Q: What are the two sequences?

A: The target is a RidA family protein from the Terrabacteria group: MKECIGQKPRVPYSAAVKAGGFIFVSGQLPTDANGAVQGGIREQTALCLDKVKAILEEAGSSMDKVVKTTVYITDKADFAAMNEVYVQYFPENRPSRACVVAGLVIDAKIEIEAVALQ

The starting design is an 87-residue minibinder: SRSFDFADDPELRARYRLLNSRRRPGGKGFSAEIRRIAAMPDGEEALRALSALLSSSAKASIPMSLLFYLAGRLGRSGVERVLERMR

Modelled complex:
Amino acid sequence: MKECIGQKPRVPYSAAVKAGGFIFVSGQLPTDANGAVQGGIREQTALCLDKVKAILEEAGSSMDKVVKTTVYITDKADFAAMNEVYVQYFPENRPSRACVVAGLVIDAKIEIEAVALQ
Amino acid sequence: SRSFDFADDPELRARYRLLNSRRRPGGKGFSAEIRRIAAMPDGEEALRALSALLSSSAKASIPMSLLFYLAGRLGRSGVERVLERMR
Repeated sequence: MKECIGQKPRVPYSAAVKAGGFIFVSGQLPTDANGAVQGGIREQTALCLDKVKAILEEAGSSMDKVVKTTVYITDKADFAAMNEVYVQYFPENRPSRACVVAGLVIDAKIEIEAVALQ
Repeated sequence: SRSFDFADDPELRARYRLLNSRRRPGGKGFSAEIRRIAAMPDGEEALRALSALLSSSAKASIPMSLLFYLAGRLGRSGVERVLERMR
């Protein structure tokens, strides 16, 4: 019933969880392989969404099966630029979305979580 | 769309979308290798590593975030060189 994907000993969460016909992808931060955050909102949005995409594909799903996203940005002035990148990942049959301004636990401009069909 | 993502150049974005639409998910570990490459401080080393990865991972899709990275490190020519390798 519940399948945890991408569990690591050093973090207290899974990269994703399969349950109930859905895949729940943990919020993705725009950190590179060295843990650094680089670039502006456009670069950071692309990296977050590419990470969501990679997790879904490793789980046997795809971006076109995403039904819900939640986008956290730290500055409302970044909303338009974030959207310019975001729309390229969901050109049609777009998922439902919440987008809110919030503080993040690292120095980054954006975090994105997603729910997809299996 | 035509926003400023990696190369303020709609033709390059259209080429990327066309070339990438013919590709499929990379195998296990591919995205981690891409992230490692995009963390390299030297863009020419990153491009060489990407070329080697693509030779062993034929038809794997290239994430847009890598194009942003290469545009920042190598400018327009870096993006063009990746697109040529995707042909």

Q: Where does the binder sit?

A: On a mostly helical face of the target, spanning R42 to E58 and E84 to Y89, beside a loop that carries D32 and A33. All structures and outcomes here are model predictions, not experimental measurements.

Q: The first step is A7L. What does the binder's A7 touch?

A: It lies in a loop, with no steady target contact. With leucine, predicted affinity is higher. L7 packs on the target's E84, V85 and Q88, probably reaching a surface that alanine is too short to cover, and binder A39 gains contact with target A33. The edit joins the running best.

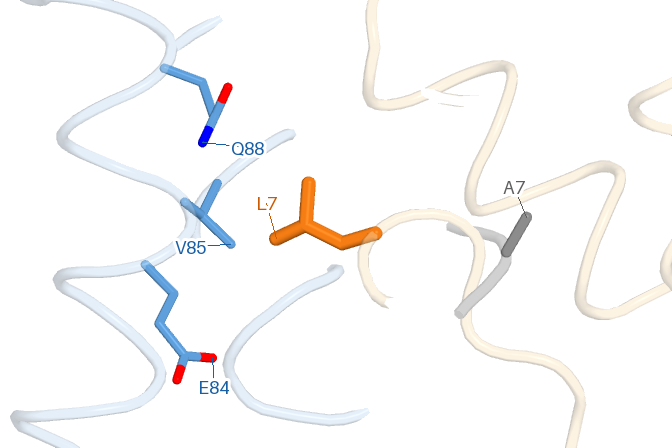
A7L by target E84, V85 and Q88, with the old binder laid onto the new pose; the old side chain is gray, the new orange and the target's residues blue. Each close-up shows one of several predicted models, with close polar atoms joined by dashes; a bond that most other predictions lack is treated as absent in the text.

Q: What about F68L, in the binder's helix 4?

A: F68 rests on the target's R42, E43 and A46. The variant is predicted to bind worse. Leucine reaches only E43, and binder A39 loses its contacts with target A33 and N34. The broad ring seems to cover more of this helix, so F68 stays.

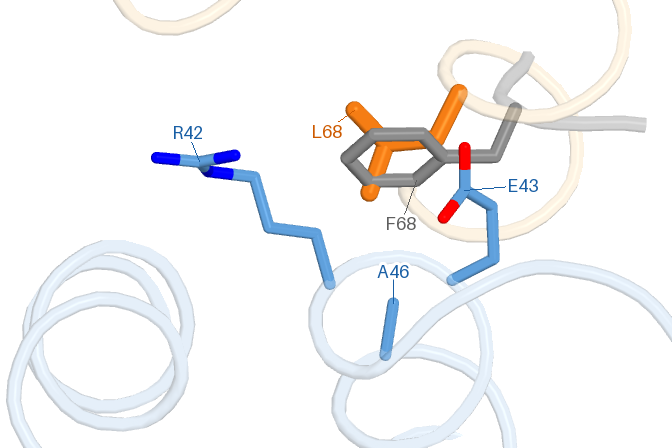
F68L beside target R42, E43 and A46.

Q: And M64Q, in the same helix?

A: M64 packs on target Q88 and Y89, and its backbone hydrogen-bonds to D50. Predicted affinity is lower with glutamine. Q64 keeps the backbone bond and adds a hydrogen bond to Y89, but the packing goes, which suggests that nonpolar contact is worth more here.

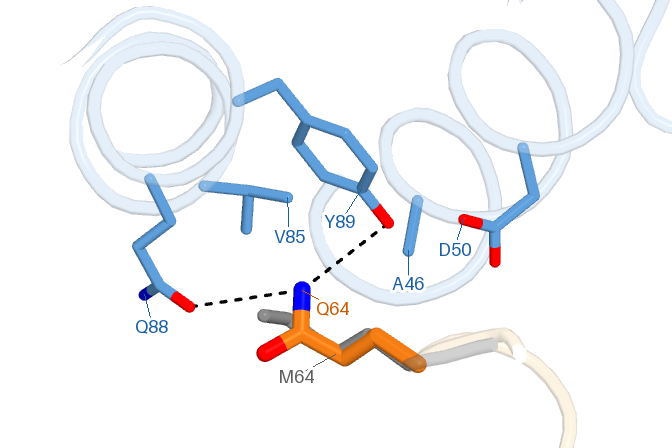
M64Q among target A46, D50, V85, Q88 and Y89.

Q: What does P63Q do?

A: Binder P63, in the loop just before helix 4, lies against target D50. The edit is predicted to make binding far worse. The variant has no reliable pose, so its contacts cannot be read. Proline's rigidity may help position the start of the helix.

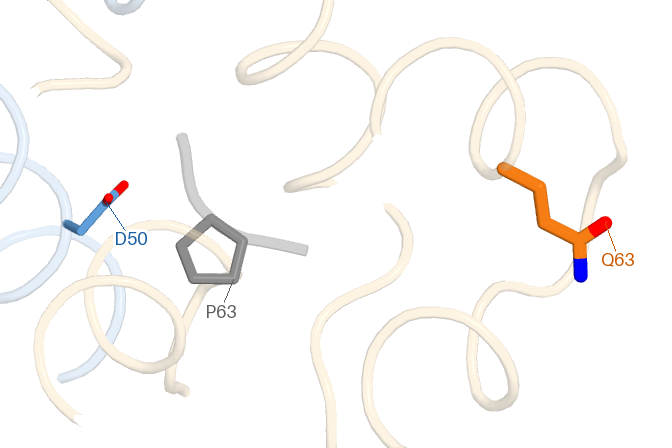
P63Q near target D50, with the variant laid onto the earlier design's pose.

Q: How does R35M fare?

A: R35, in the binder's helix 2, only grazes target A33. Methionine is predicted to bind better. It packs on target D32, L47 and K51, and an uncharged chain plausibly suits the leucine and the lysine's carbon stem better than another positive charge does. M35 is carried forward alongside L7.

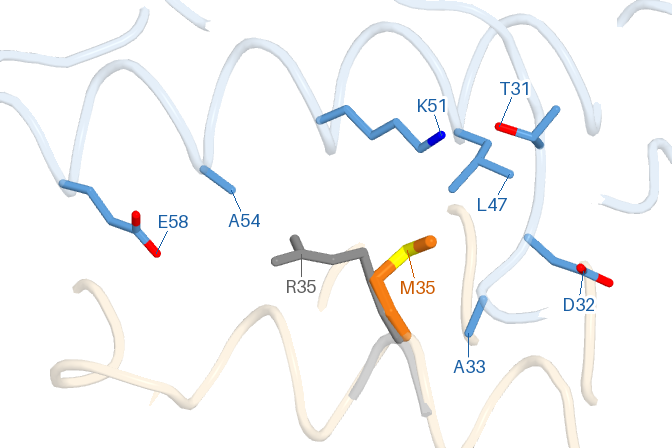
R35M with target T31, D32, A33, L47, K51, A54 and E58.

Q: Next is D5N. What is the aspartate doing?

A: From a binder loop, D5 packs on target R42 and forms a salt bridge with it. The edit gives higher predicted affinity and enters the running best. N5 only brushes R42 and E84, while binder D8 loses its own bridge to R42 and comes near the like-charged E84. These contacts do not explain the gain.

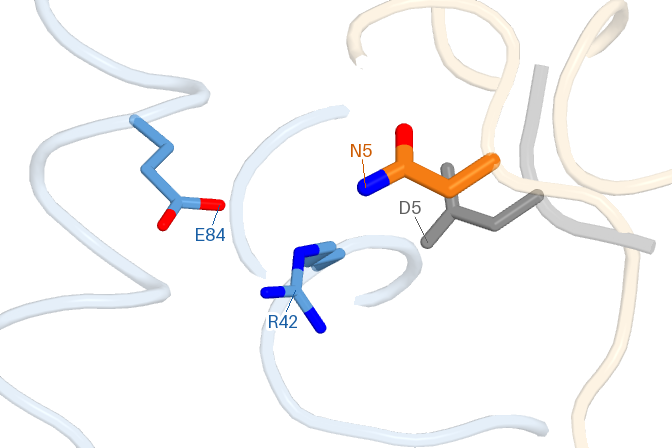
D5N near target R42 and E84.

Q: What happens with F68L on this running best?

A: F68 now touches target V85 as well as R42, E43 and A46. This time the variant is predicted to bind far worse. Leucine again reaches only E43, and the larger penalty may reflect the ring having more contact to lose.

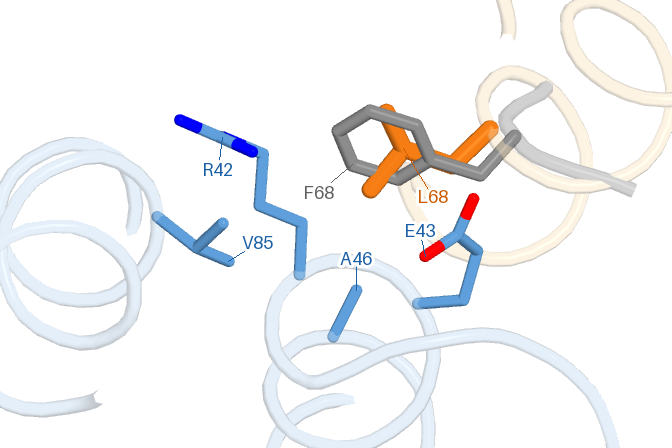
F68L with target R42, E43, A46 and V85.

Q: And the charge reversal K28E?

A: K28, in a binder loop, leans on target E58. Predicted affinity drops with glutamate. E28 has no lasting target contact, perhaps because the two negative charges repel.

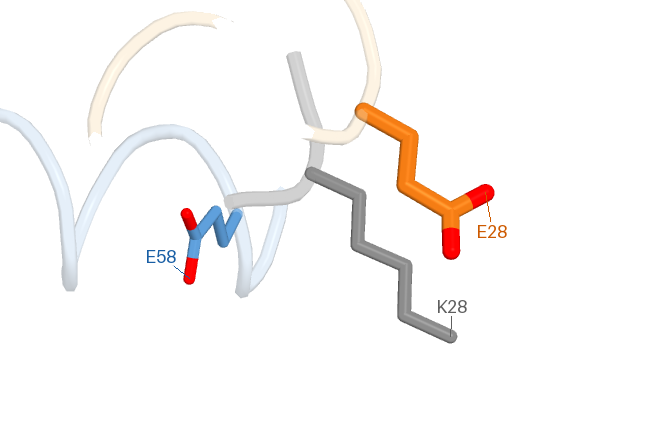
K28E near target E58.

Q: What about L7G?

A: Binder L7 covers target E84, V85 and Q88. With glycine, predicted affinity is far lower. G7 makes no steady contact, just as alanine made none, so this patch appears to need a side chain long enough to reach it.

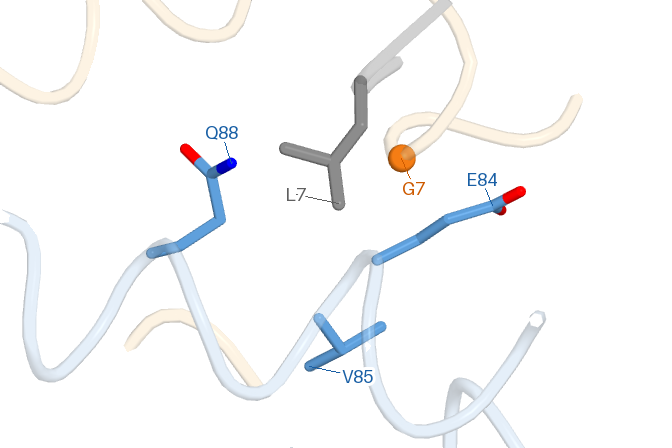
L7G by target E84, V85 and Q88.

Q: Where does F30N act?

A: In the binder's helix 2, where F30 packs on target A54. The variant is predicted to bind worse. N30 loses that contact, and binder M35 comes off target K51. A small polar amide is probably a poor substitute for a ring against alanine's methyl group.

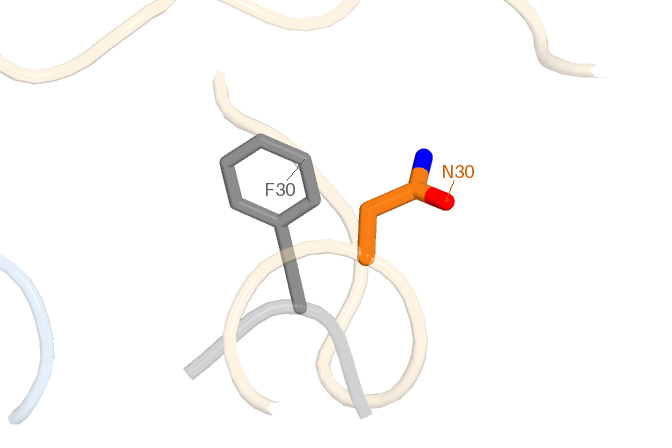
F30N, with the old binder laid onto the new pose and no target residue close enough to draw.

Q: And S61D?

A: The binder's loop residue S61 hydrogen-bonds to target K53. Predicted affinity is about the same. D61 forms a salt bridge with K53 but also sits near target E57, so attraction and repulsion may cancel. The running best keeps serine.

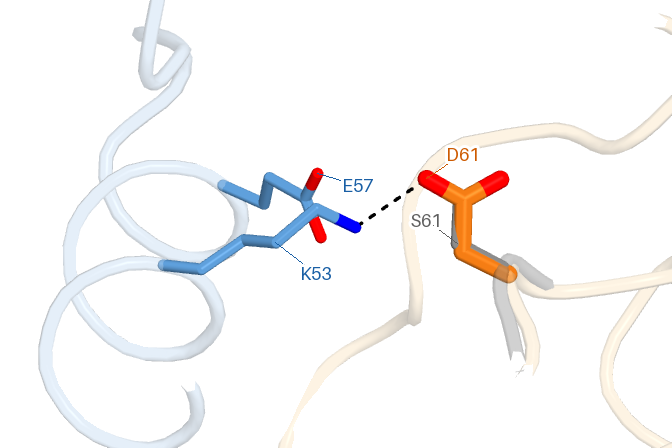
S61D with target K53 and E57.

Q: What comes of M64H?

A: In the running best, M64 packs on target A46, Q88 and Y89, with its backbone bonded to D50. Histidine is predicted to bind far worse. It still touches Q88 and Y89 but loses A46 and the backbone bond. A rigid, polar ring likely cannot settle where the flexible methionine does.

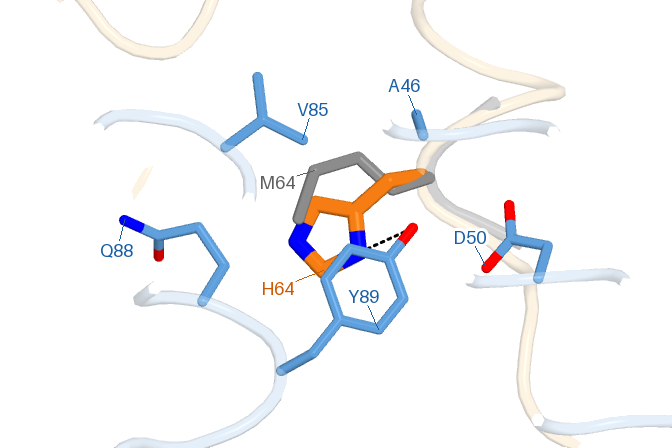
M64H among target A46, D50, V85, Q88 and Y89.

Q: How about N5S?

A: Binder N5 has only glancing contact with target R42 and E84. Serine leaves predicted affinity far lower. S5 hydrogen-bonds to R42 and binder D8 regains its bridge there, while binder F68 loses target V85. Both aspartate and serine engage R42 and trail asparagine, so that arrangement may come at the expense of packing nearby, though this is uncertain.

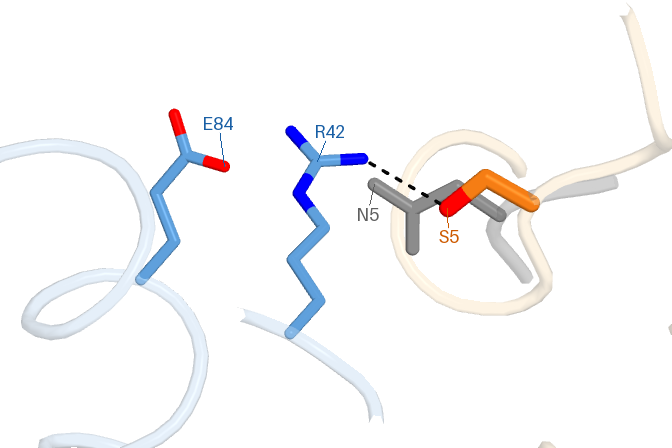
N5S near target R42 and E84.

Q: What does G26N change?

A: G26, in a binder loop, makes a backbone hydrogen bond to target E57. The variant is predicted to bind worse. N26 barely reaches E57, and binder M35 loses target K51. Glycine may allow a backbone shape that places this bond well.

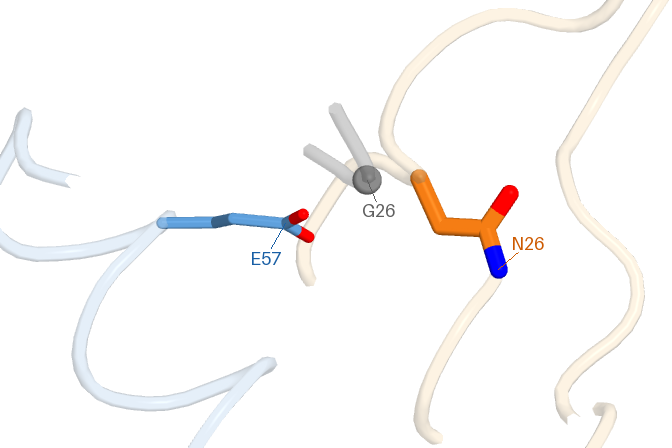
G26N near target E57.

Q: And S65N, in helix 4?

A: Binder S65 packs on target A46 and L47 and hydrogen-bonds to D50 through both backbone and side chain. Predicted affinity falls sharply. N65 keeps the packing and the backbone bond, but its side chain now rests on D50 without bonding to it. Serine's short hydroxyl seems to have the right reach.

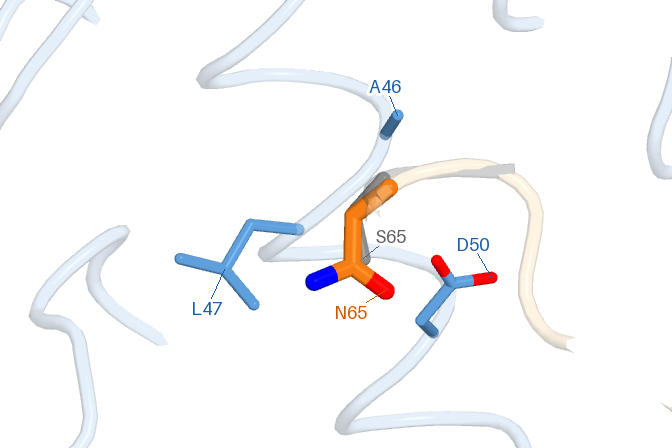
S65N with target A46, L47 and D50.

Q: What about M64W?

A: It replaces the methionine that lies on target A46, Q88 and Y89 and bonds to D50 through its backbone. Tryptophan is predicted to bind far worse. Like histidine, it keeps Q88 and Y89 but loses A46 and the bond. Taken with glutamine, this suggests the position needs a side chain that is both slender and nonpolar.

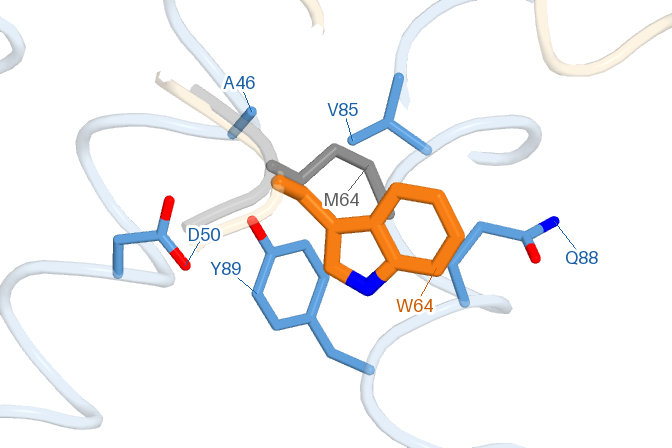
M64W among target A46, D50, V85, Q88 and Y89.

Q: How does P25R turn out?

A: The binder's loop residue P25 packs on target E57. With arginine, predicted affinity is lower. R25 keeps the packing and adds a salt bridge to E57, but binder M35 loses target K51. An exposed bridge may not repay the loss of proline's hold on the loop.

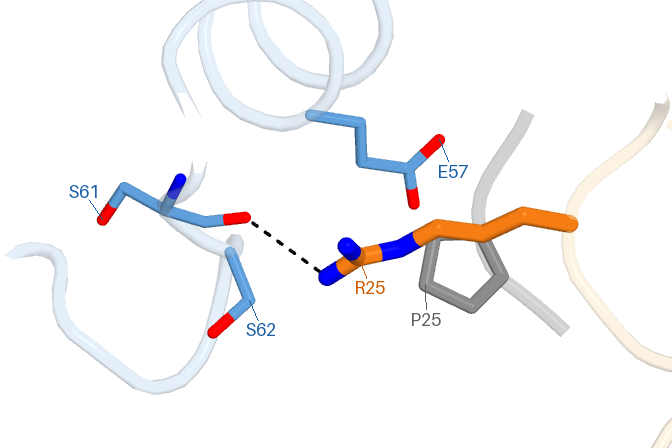
P25R with the target's E57, S61 and S62.

Q: And M35Y?

A: Binder M35 packs on target D32, A33 and K51 and shares a backbone-to-backbone hydrogen bond with A33. Tyrosine is predicted to bind worse. Y35 packs on those residues and T31, and hydrogen-bonds to K51 and the backbones of T31 and D32, but the bond to A33 disappears. The ring may shift the binder against this loop, outweighing its added contacts.

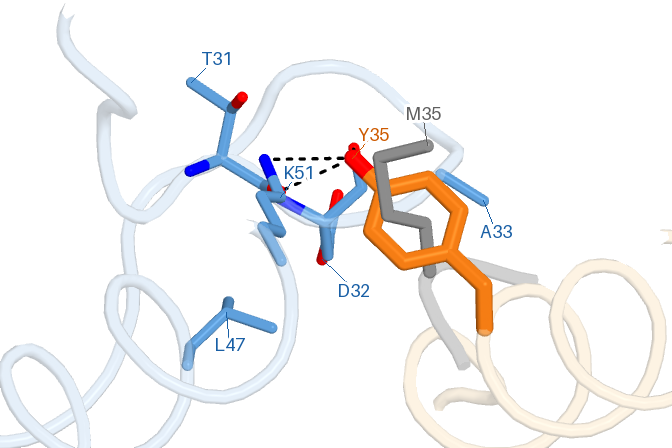
M35Y with target T31, D32, A33, L47 and K51.

Q: Which design is best overall?

A: The one carrying A7L, R35M and D5N. It is predicted to bind far better than the start, and its modelled interface is confident.

Its sequence is: SRSFNFLDDPELRARYRLLNSRRRPGGKGFSAEIMRIAAMPDGEEALRALSALLSSSAKASIPMSLLFYLAGRLGRSGVERVLERMR

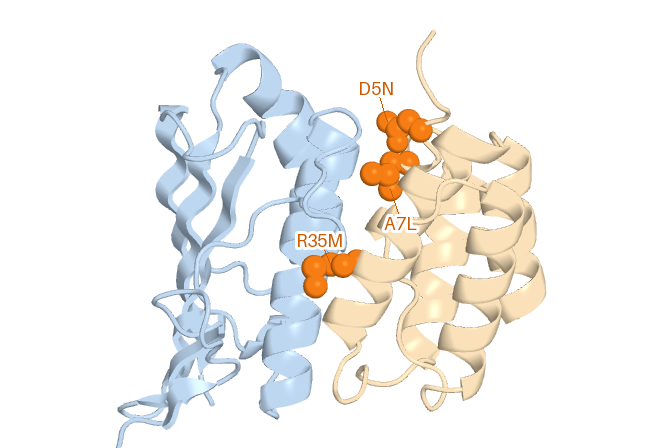
The final complex, with the target pale blue, the binder pale orange and the side chains that differ from the start as orange spheres.

Q: What does this target want from a binder?

A: The predictions favor nonpolar side chains of the right shape on its largely polar face. These are leucine at binder position 7 against target E84, V85 and Q88, methionine at 35 against D32, A33 and K51, and methionine at 64 against A46, Q88 and Y89. Phenylalanine suits 68, over R42, E43, A46 and V85, and also 30, over A54.

Around target D50, they favor the binder's P63, the backbone bonds from 64 and 65, and serine's hydroxyl at 65. Near target E57 and E58, they favor binder P25, G26 and K28. Asparagine does best of the residues tried at 5, for unclear reasons, while 61 accepts serine or aspartate.

They argue against rings at 35 or 64, a polar amide at 64, smaller side chains at 7, 30 or 68, and a negative charge at 28. An added salt bridge or hydrogen bond does not by itself raise predicted affinity, especially when packing or a backbone bond is lost with it.